# Substitutions in a minibinder against a YiiX/YebB-like hydrolase

The target is a YiiX/YebB-like N1pC/P60 family cysteine hydrolase from Niallia.

Target sequence: MAAATYTYPGTKVIAKAGDILVTNSTSSSGFAGHAGIVTSNGIMFSSIANTKANPRNLSLKDWFSKYNNTKVVRINSSTKAKTAANWATSYVRNHANASYSITTNLKGLDPTYCSKIVWQAYVLGGTGVFDNRSVGIKVPYNLLYKGYYKGVTPKRVALIGSNFGANTSSNL

Starting binder sequence: QPLSEAELRRVRELYRRLEAGDTEGIDVEEAHRFVSSALERVSKASNSPEAKRLMKMQSHQLMRLDPLIAARQ

Predicted structure:
Amino acid sequence: MAAATYTYPGTKVIAKAGDILVTNSTSSSGFAGHAGIVTSNGIMFSSIANTKANPRNLSLKDWFSKYNNTKVVRINSSTKAKTAANWATSYVRNHANASYSITTNLKGLDPTYCSKIVWQAYVLGGTGVFDNRSVGIKVPYNLLYKGYYKGVTPKRVALIGSNFGANTSSNL
Amino acid sequence: QPLSEAELRRVRELYRRLEAGDTEGIDVEEAHRFVSSALERVSKASNSPEAKRLMKMQSHQLMRLDPLIAARQ
């Protein structure tokens, strides 16, 4: 029996738990870019939009129906990626009342914002992938900086649509 | 106004410097704290088109400041 899978549009890349999604759309974030993390089932993602006010697991089909341009980042540890995916899935379930706000409180669970959920999934999930001493706001585009990732090698496994973001060798 | 005139001038000058790659003399951790705090204040105060434009500018500043902080380590 094959489990349901999702292939990123225009690619042969099958989505995996913990994949990081970054789009240059601002429609769901209120600031530059939007972010999500692929759930353990590989066909949904965890995030929060500034217009709907609570964390959600949504289908990957919905992501690509809304956003023209996406970069997908995958780390070279499936164990750490699954751990982060499980944290985010549980967060959405256990904190369904959390509200959207862009806040400097990076460690608090409520309020939250899109890239904060992704950052917390990898940090509060205990993976060590992002530096837990970080402060301030983590914008979606920060997730595309290679230097953020500790103890793992991040790769851009897919680019859907047009390229975007900082044009340096240190970015994905 | 969520930001004073002095704070707005600082945000715009920092944006110009980061876009130009002119980062010498910037206390990058302090600059990141300043921009993060400013972004939070703007986001809470207004939904106006001007506030949204300012938040996008500040988001790009944070995108550029974080690598500079990481490079110091």

All structures and binding changes below reflect a computer model's assessment of each variant, not measurements.

## Design 1

Binder Ala70, in helix 3, rests against target Tyr145, and the terminal Gln73 grazes target Asp131. How does Ala70Val/Gln73Tyr compare with the starting design?

Result: It is predicted to destabilize the complex severely, leaving no reliable pose. The added bulk may fit poorly, but neither substitution can be blamed individually. The starting design remains the current lead.

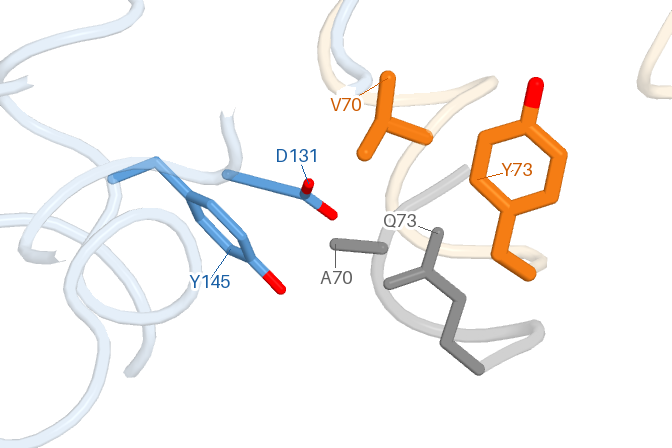
Ala70Val/Gln73Tyr near target Asp131 and Tyr145, with old side chains gray, new ones orange and target residues blue. Throughout, dashed lines are the polar contacts of just the one model drawn; the discussion ignores those that don't recur across predictions.

## Design 2

Binder Glu40, in helix 2, packs against and hydrogen-bonds to target Thr103 and Thr104. What does Glu40Tyr do?

Result: It badly underperforms in silico, with no dependable placement. An aromatic ring probably cannot reproduce the carboxylate's bonds to this polar loop.

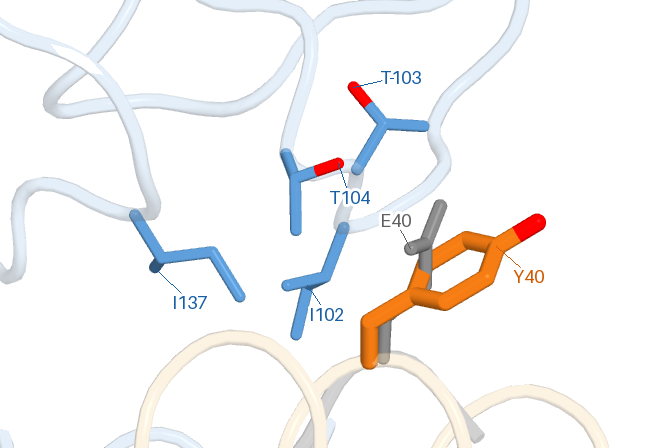
Glu40Tyr near target Thr103 and Thr104.

## Design 3

In binder helix 3, Leu62 lies against target Ile137 and Val139. Asp66 forms a salt bridge with target Lys138 and hydrogen-bonds to target Asn142 and Tyr148. How does Leu62Asn/Asp66Glu fare?

Result: The pair is predicted to destabilize the complex greatly. Glu66 keeps the salt bridge and Asn62 bonds to the target's Ile137 backbone, but the binder shifts and helix 2 loses contacts with target Gly136 and Ile102. Polar asparagine may suit this hydrophobic patch poorly.

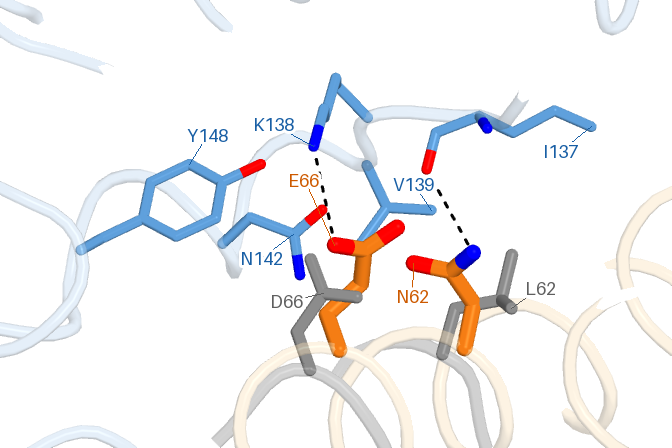
Leu62Asn/Asp66Glu near target Ile137, Lys138 and Val139.

## Design 4

Binder Asp66 engages target Lys138, Asn142 and Tyr148. What happens with Asp66Glu alone?

Result: It outperforms the starting design in silico and becomes the current lead. Glu66 retains the Lys138 salt bridge and touches Asn142 but loses the hydrogen bonds, so the contacts do not readily explain the gain. The outcome points to Leu62Asn as the likely liability in Design 3.

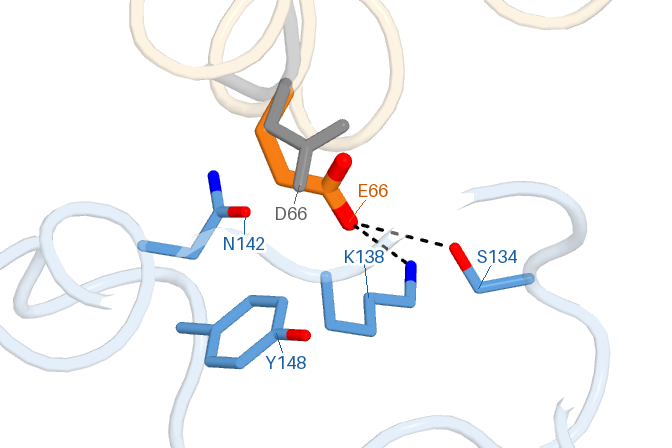
Asp66Glu near target Lys138, Asn142 and Tyr148.

## Design 5

Binder Ser36, in helix 2, nestles against target Gly136 and Ile137, hydrogen-bonding to the latter's backbone. What is the effect of Ser36Lys?

Result: A large destabilization is predicted, and the binder's position becomes uncertain. So close to the target's backbone, there is probably too little room for lysine.

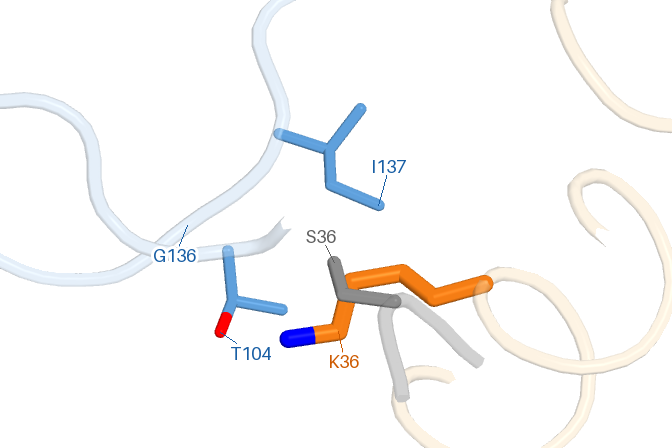
Ser36Lys near target Gly136 and Ile137.

## Design 6

Binder Leu39, in helix 2, touches target Ile137, while Glu66 pairs with target Lys138 and meets target Asn142. How does Leu39Val/Glu66Ser perform?

Result: It underperforms the current lead by a wide margin in silico, without a trustworthy pose. Valine has less reach and serine cannot form a salt bridge; either or both could be responsible.

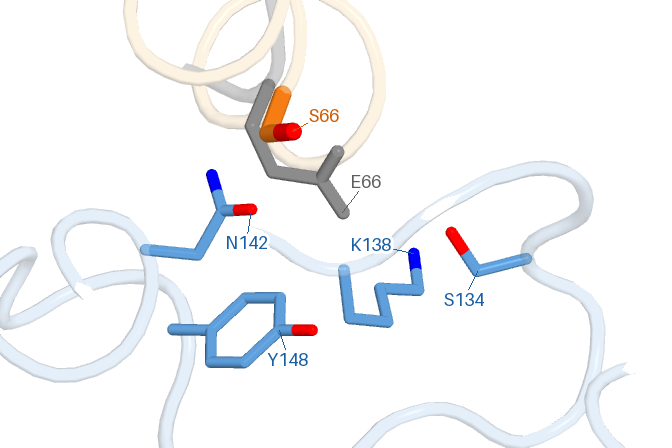
Glu66Ser near target Lys138 and Asn142.

## Design 7

In the current lead, binder Glu40 bonds to target Thr103 and Thr104, including the Thr104 backbone. What does Glu40Tyr do alongside Glu66?

Result: Again, it is predicted to destabilize the complex sharply. This time a pose emerges, with Tyr40 merely leaning on Thr103. The missing hydrogen bonds are the likely cost.

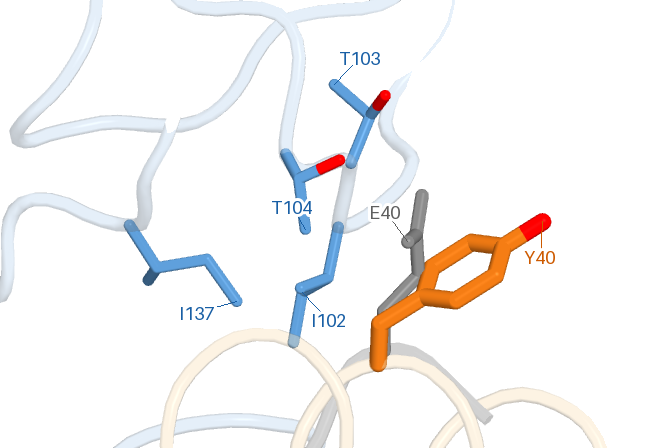
Glu40Tyr near target Ile102, Thr103 and Thr104.

## Design 8

Binder Ser36 sits against target Gly136 and bonds to the backbone of target Ile137. How does Ser36His fare?

Result: This design heavily underperforms in silico and finds no credible pose. Histidine can hydrogen-bond, but its ring is probably too large for the space.

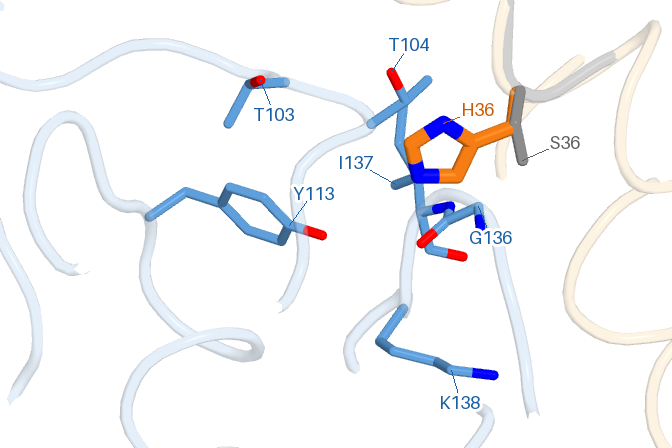
Ser36His near target Gly136 and Ile137.

## Design 9

Binder Glu40 makes polar contacts with target Thr103 and Thr104. What follows from Glu40Leu?

Result: The complex is predicted to be strongly destabilized. Leu40 contacts target Ile102 instead, and binder Ser43 loses touch with that residue. Hydrophobic packing apparently cannot replace the bonds to the threonines.

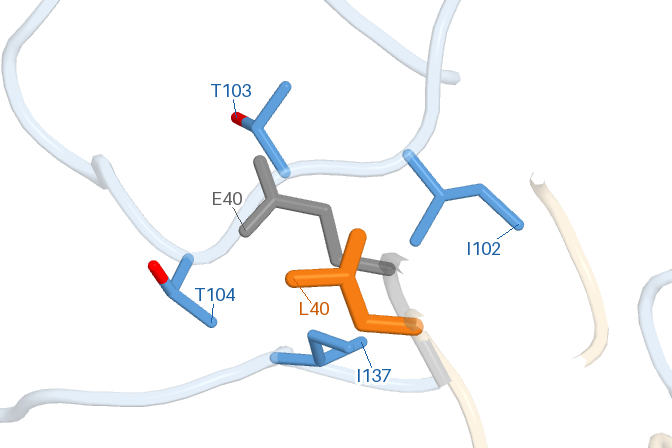
Glu40Leu near target Ile102, Thr103 and Thr104.

## Design 10

In binder helix 3, Ser59 only brushes target Gly30, Phe31, Ala32 and Val139, while Met63 lies against target Tyr141. How does Ser59Glu/Met63Gln perform?

Result: The pair is predicted to stabilize the complex and joins Glu66 in the current lead. Glu59 packs against Phe31, Ala32 and Val139 and bonds to the Ala32 backbone; Gln63 keeps the Tyr141 contact. Binder Glu66 gains a salt bridge to target Arg133, although binder Glu40 loses some hydrogen bonds. Fuller packing and the added charge pairing may help, but neither substitution can take sole credit.

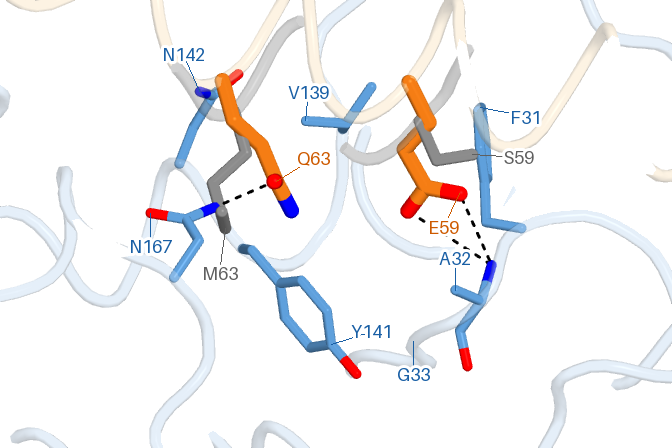
Ser59Glu/Met63Gln near target Phe31, Ala32, Val139 and Tyr141.

## Design 11

Binder Lys44, in helix 2, makes glancing contact with target Ser101, Ile102 and Thr103. What does Lys44Tyr do?

Result: In silico it severely underperforms the current lead, with no reliable placement. Such light contacts explain little, though a rigid ring might crowd a loop that flexible lysine can avoid.

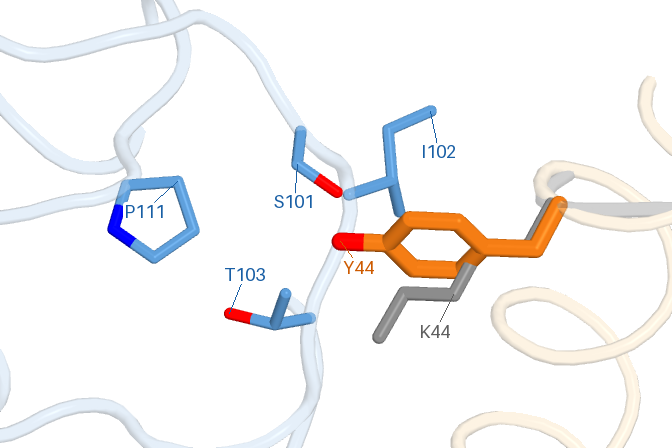
Lys44Tyr near target Ser101, Ile102 and Thr103.

## Design 12

Binder Glu59 touches target Phe31, Ala32 and Val139 and bonds to the Ala32 backbone. How does Glu59Thr compare?

Result: Predicted stability is essentially unchanged, and the current lead keeps Glu59. Thr59 packs against target Val139 and Tyr141. Binder Glu40 recovers its lost hydrogen bonds, while binder Glu66 loses its bridge to target Arg133. These changes may offset each other, and glutamate appears dispensable at position 59.

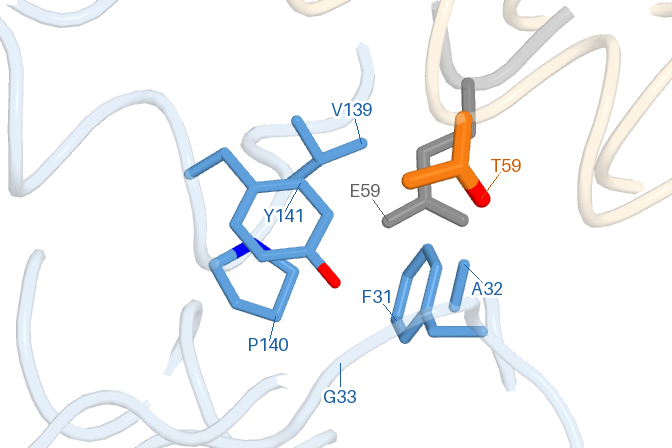
Glu59Thr near target Phe31, Ala32, Val139 and Tyr141.

## Design 13

Binder Ser36 still fits against target Gly136 and Ile137, with its bond to the Ile137 backbone. What happens with Ser36Phe?

Result: Phenylalanine is predicted to destabilize the complex drastically, and no convincing pose remains. Charged, polar and hydrophobic replacements have now all fared poorly, suggesting that serine's small size, and perhaps its hydroxyl, is what matters.

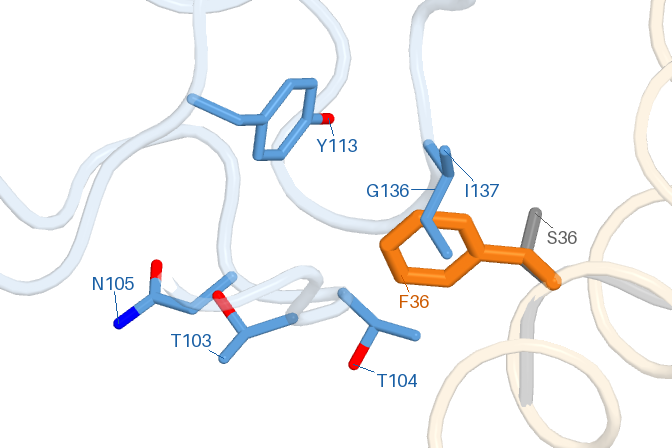
Ser36Phe near target Gly136 and Ile137.

## Design 14

Binder Glu40 touches target Thr103 and bonds to target Thr104, while Glu59 meets target Phe31, Ala32 and Val139. How does Glu40Asp/Glu59Tyr fare?

Result: The design greatly underperforms in silico, and its pose is unresolved. Aspartate may be too short to reach the threonines, or tyrosine too bulky for its site; the effects cannot be separated.

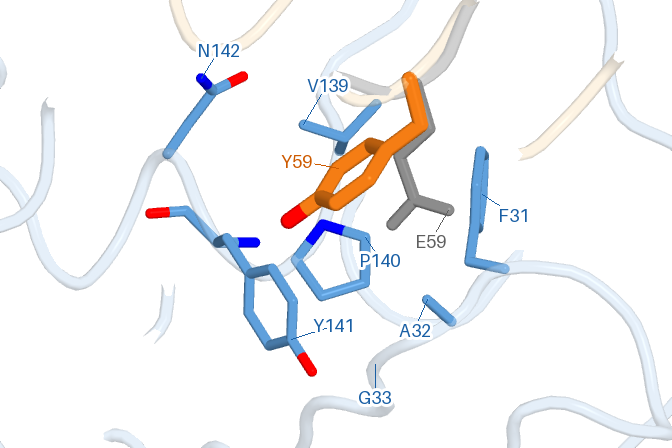
Glu59Tyr near target Phe31, Ala32 and Val139.

## Design 15

Binder Glu66 forms salt bridges with target Arg133 and Lys138, touches target Asn142 and Tyr148, and lies near the like-charged target Asp131. What is the effect of Glu66Val?

Result: It is predicted to destabilize the complex profoundly, with no dependable pose. Losing both salt bridges probably outweighs any relief from repulsion by Asp131.

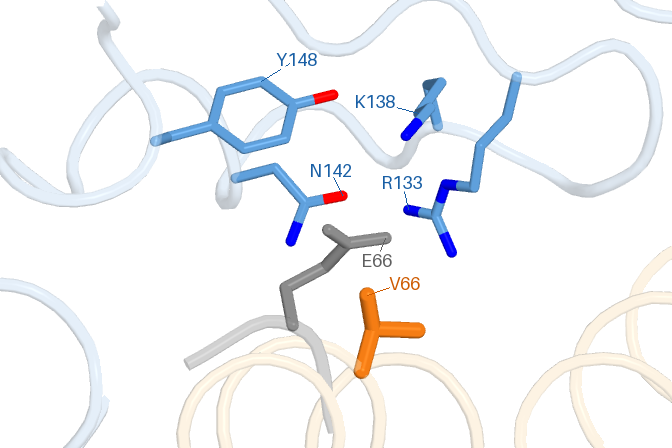
Glu66Val near target Arg133, Lys138, Asn142 and Tyr148.

## Design 16

Binder Pro67, within helix 3, rests against target Tyr145. How does Pro67Glu perform?

Result: It outperforms the current lead in silico and is carried forward. Glu67 still touches Tyr145, so the contacts offer no clear explanation. Replacing proline restores a backbone hydrogen-bond donor, which may steady the helix.

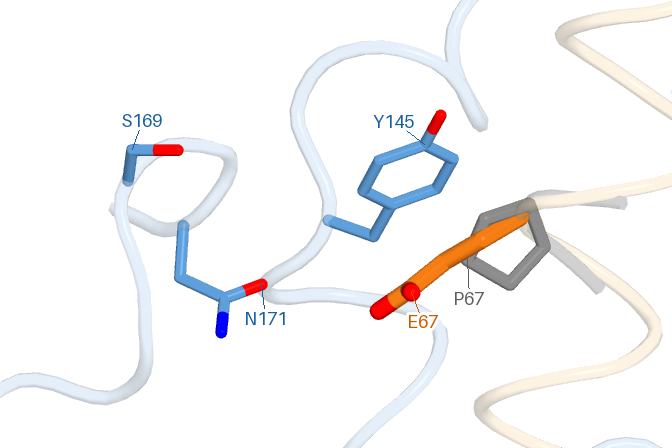
Pro67Glu near target Tyr145.

## Design 17

Binder Leu39 makes a hydrophobic contact with target Ile137. What does Leu39Trp do?

Result: It is predicted to destabilize the complex, and the current lead keeps leucine. Trp39 reaches target Phe31 and Ile102 as well as Ile137, but binder Ser43 loses its Ile102 contact. Despite touching more residues, the large ring may disturb how helix 2 sits.

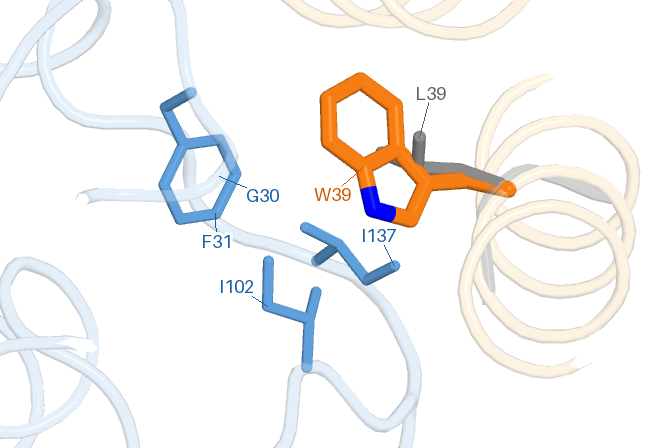
Leu39Trp near target Phe31, Ile102 and Ile137.

## What this target wants

The best design overall is Design 16, carrying Ser59Glu/Met63Gln/Asp66Glu/Pro67Glu. It far outperforms the starting design in silico, and its interface is predicted with confidence.

Final binder sequence: QPLSEAELRRVRELYRRLEAGDTEGIDVEEAHRFVSSALERVSKASNSPEAKRLMKMQEHQLQRLEELIAARQ

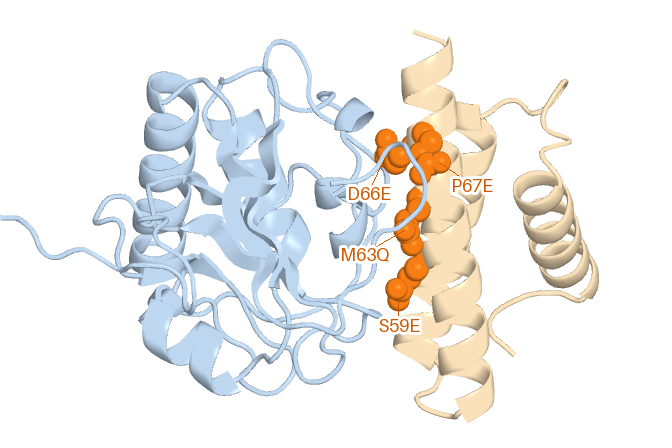
The final complex, with the target pale blue, the binder pale orange and side chains that differ from the start as orange spheres.

On binder helix 2, the predictions favor a small serine at 36 against target Gly136 and Ile137, leucine rather than tryptophan at 39, and glutamate at 40 to hydrogen-bond with the target's threonine loop.

On binder helix 3, they favor hydrophobic leucine at 62 against target Ile137 and Val139, and an acid at 66, preferably glutamate, facing target Lys138 and Arg133. Position 59 accepts glutamate or threonine alongside Gln63, which rests on target Tyr141. Glutamate is preferred to proline at 67, beside target Tyr145.

The predictions argue against larger residues at binder position 36, tyrosine or leucine at 40, tyrosine at 44, losing the charge at 66 and, probably, a polar residue at 62.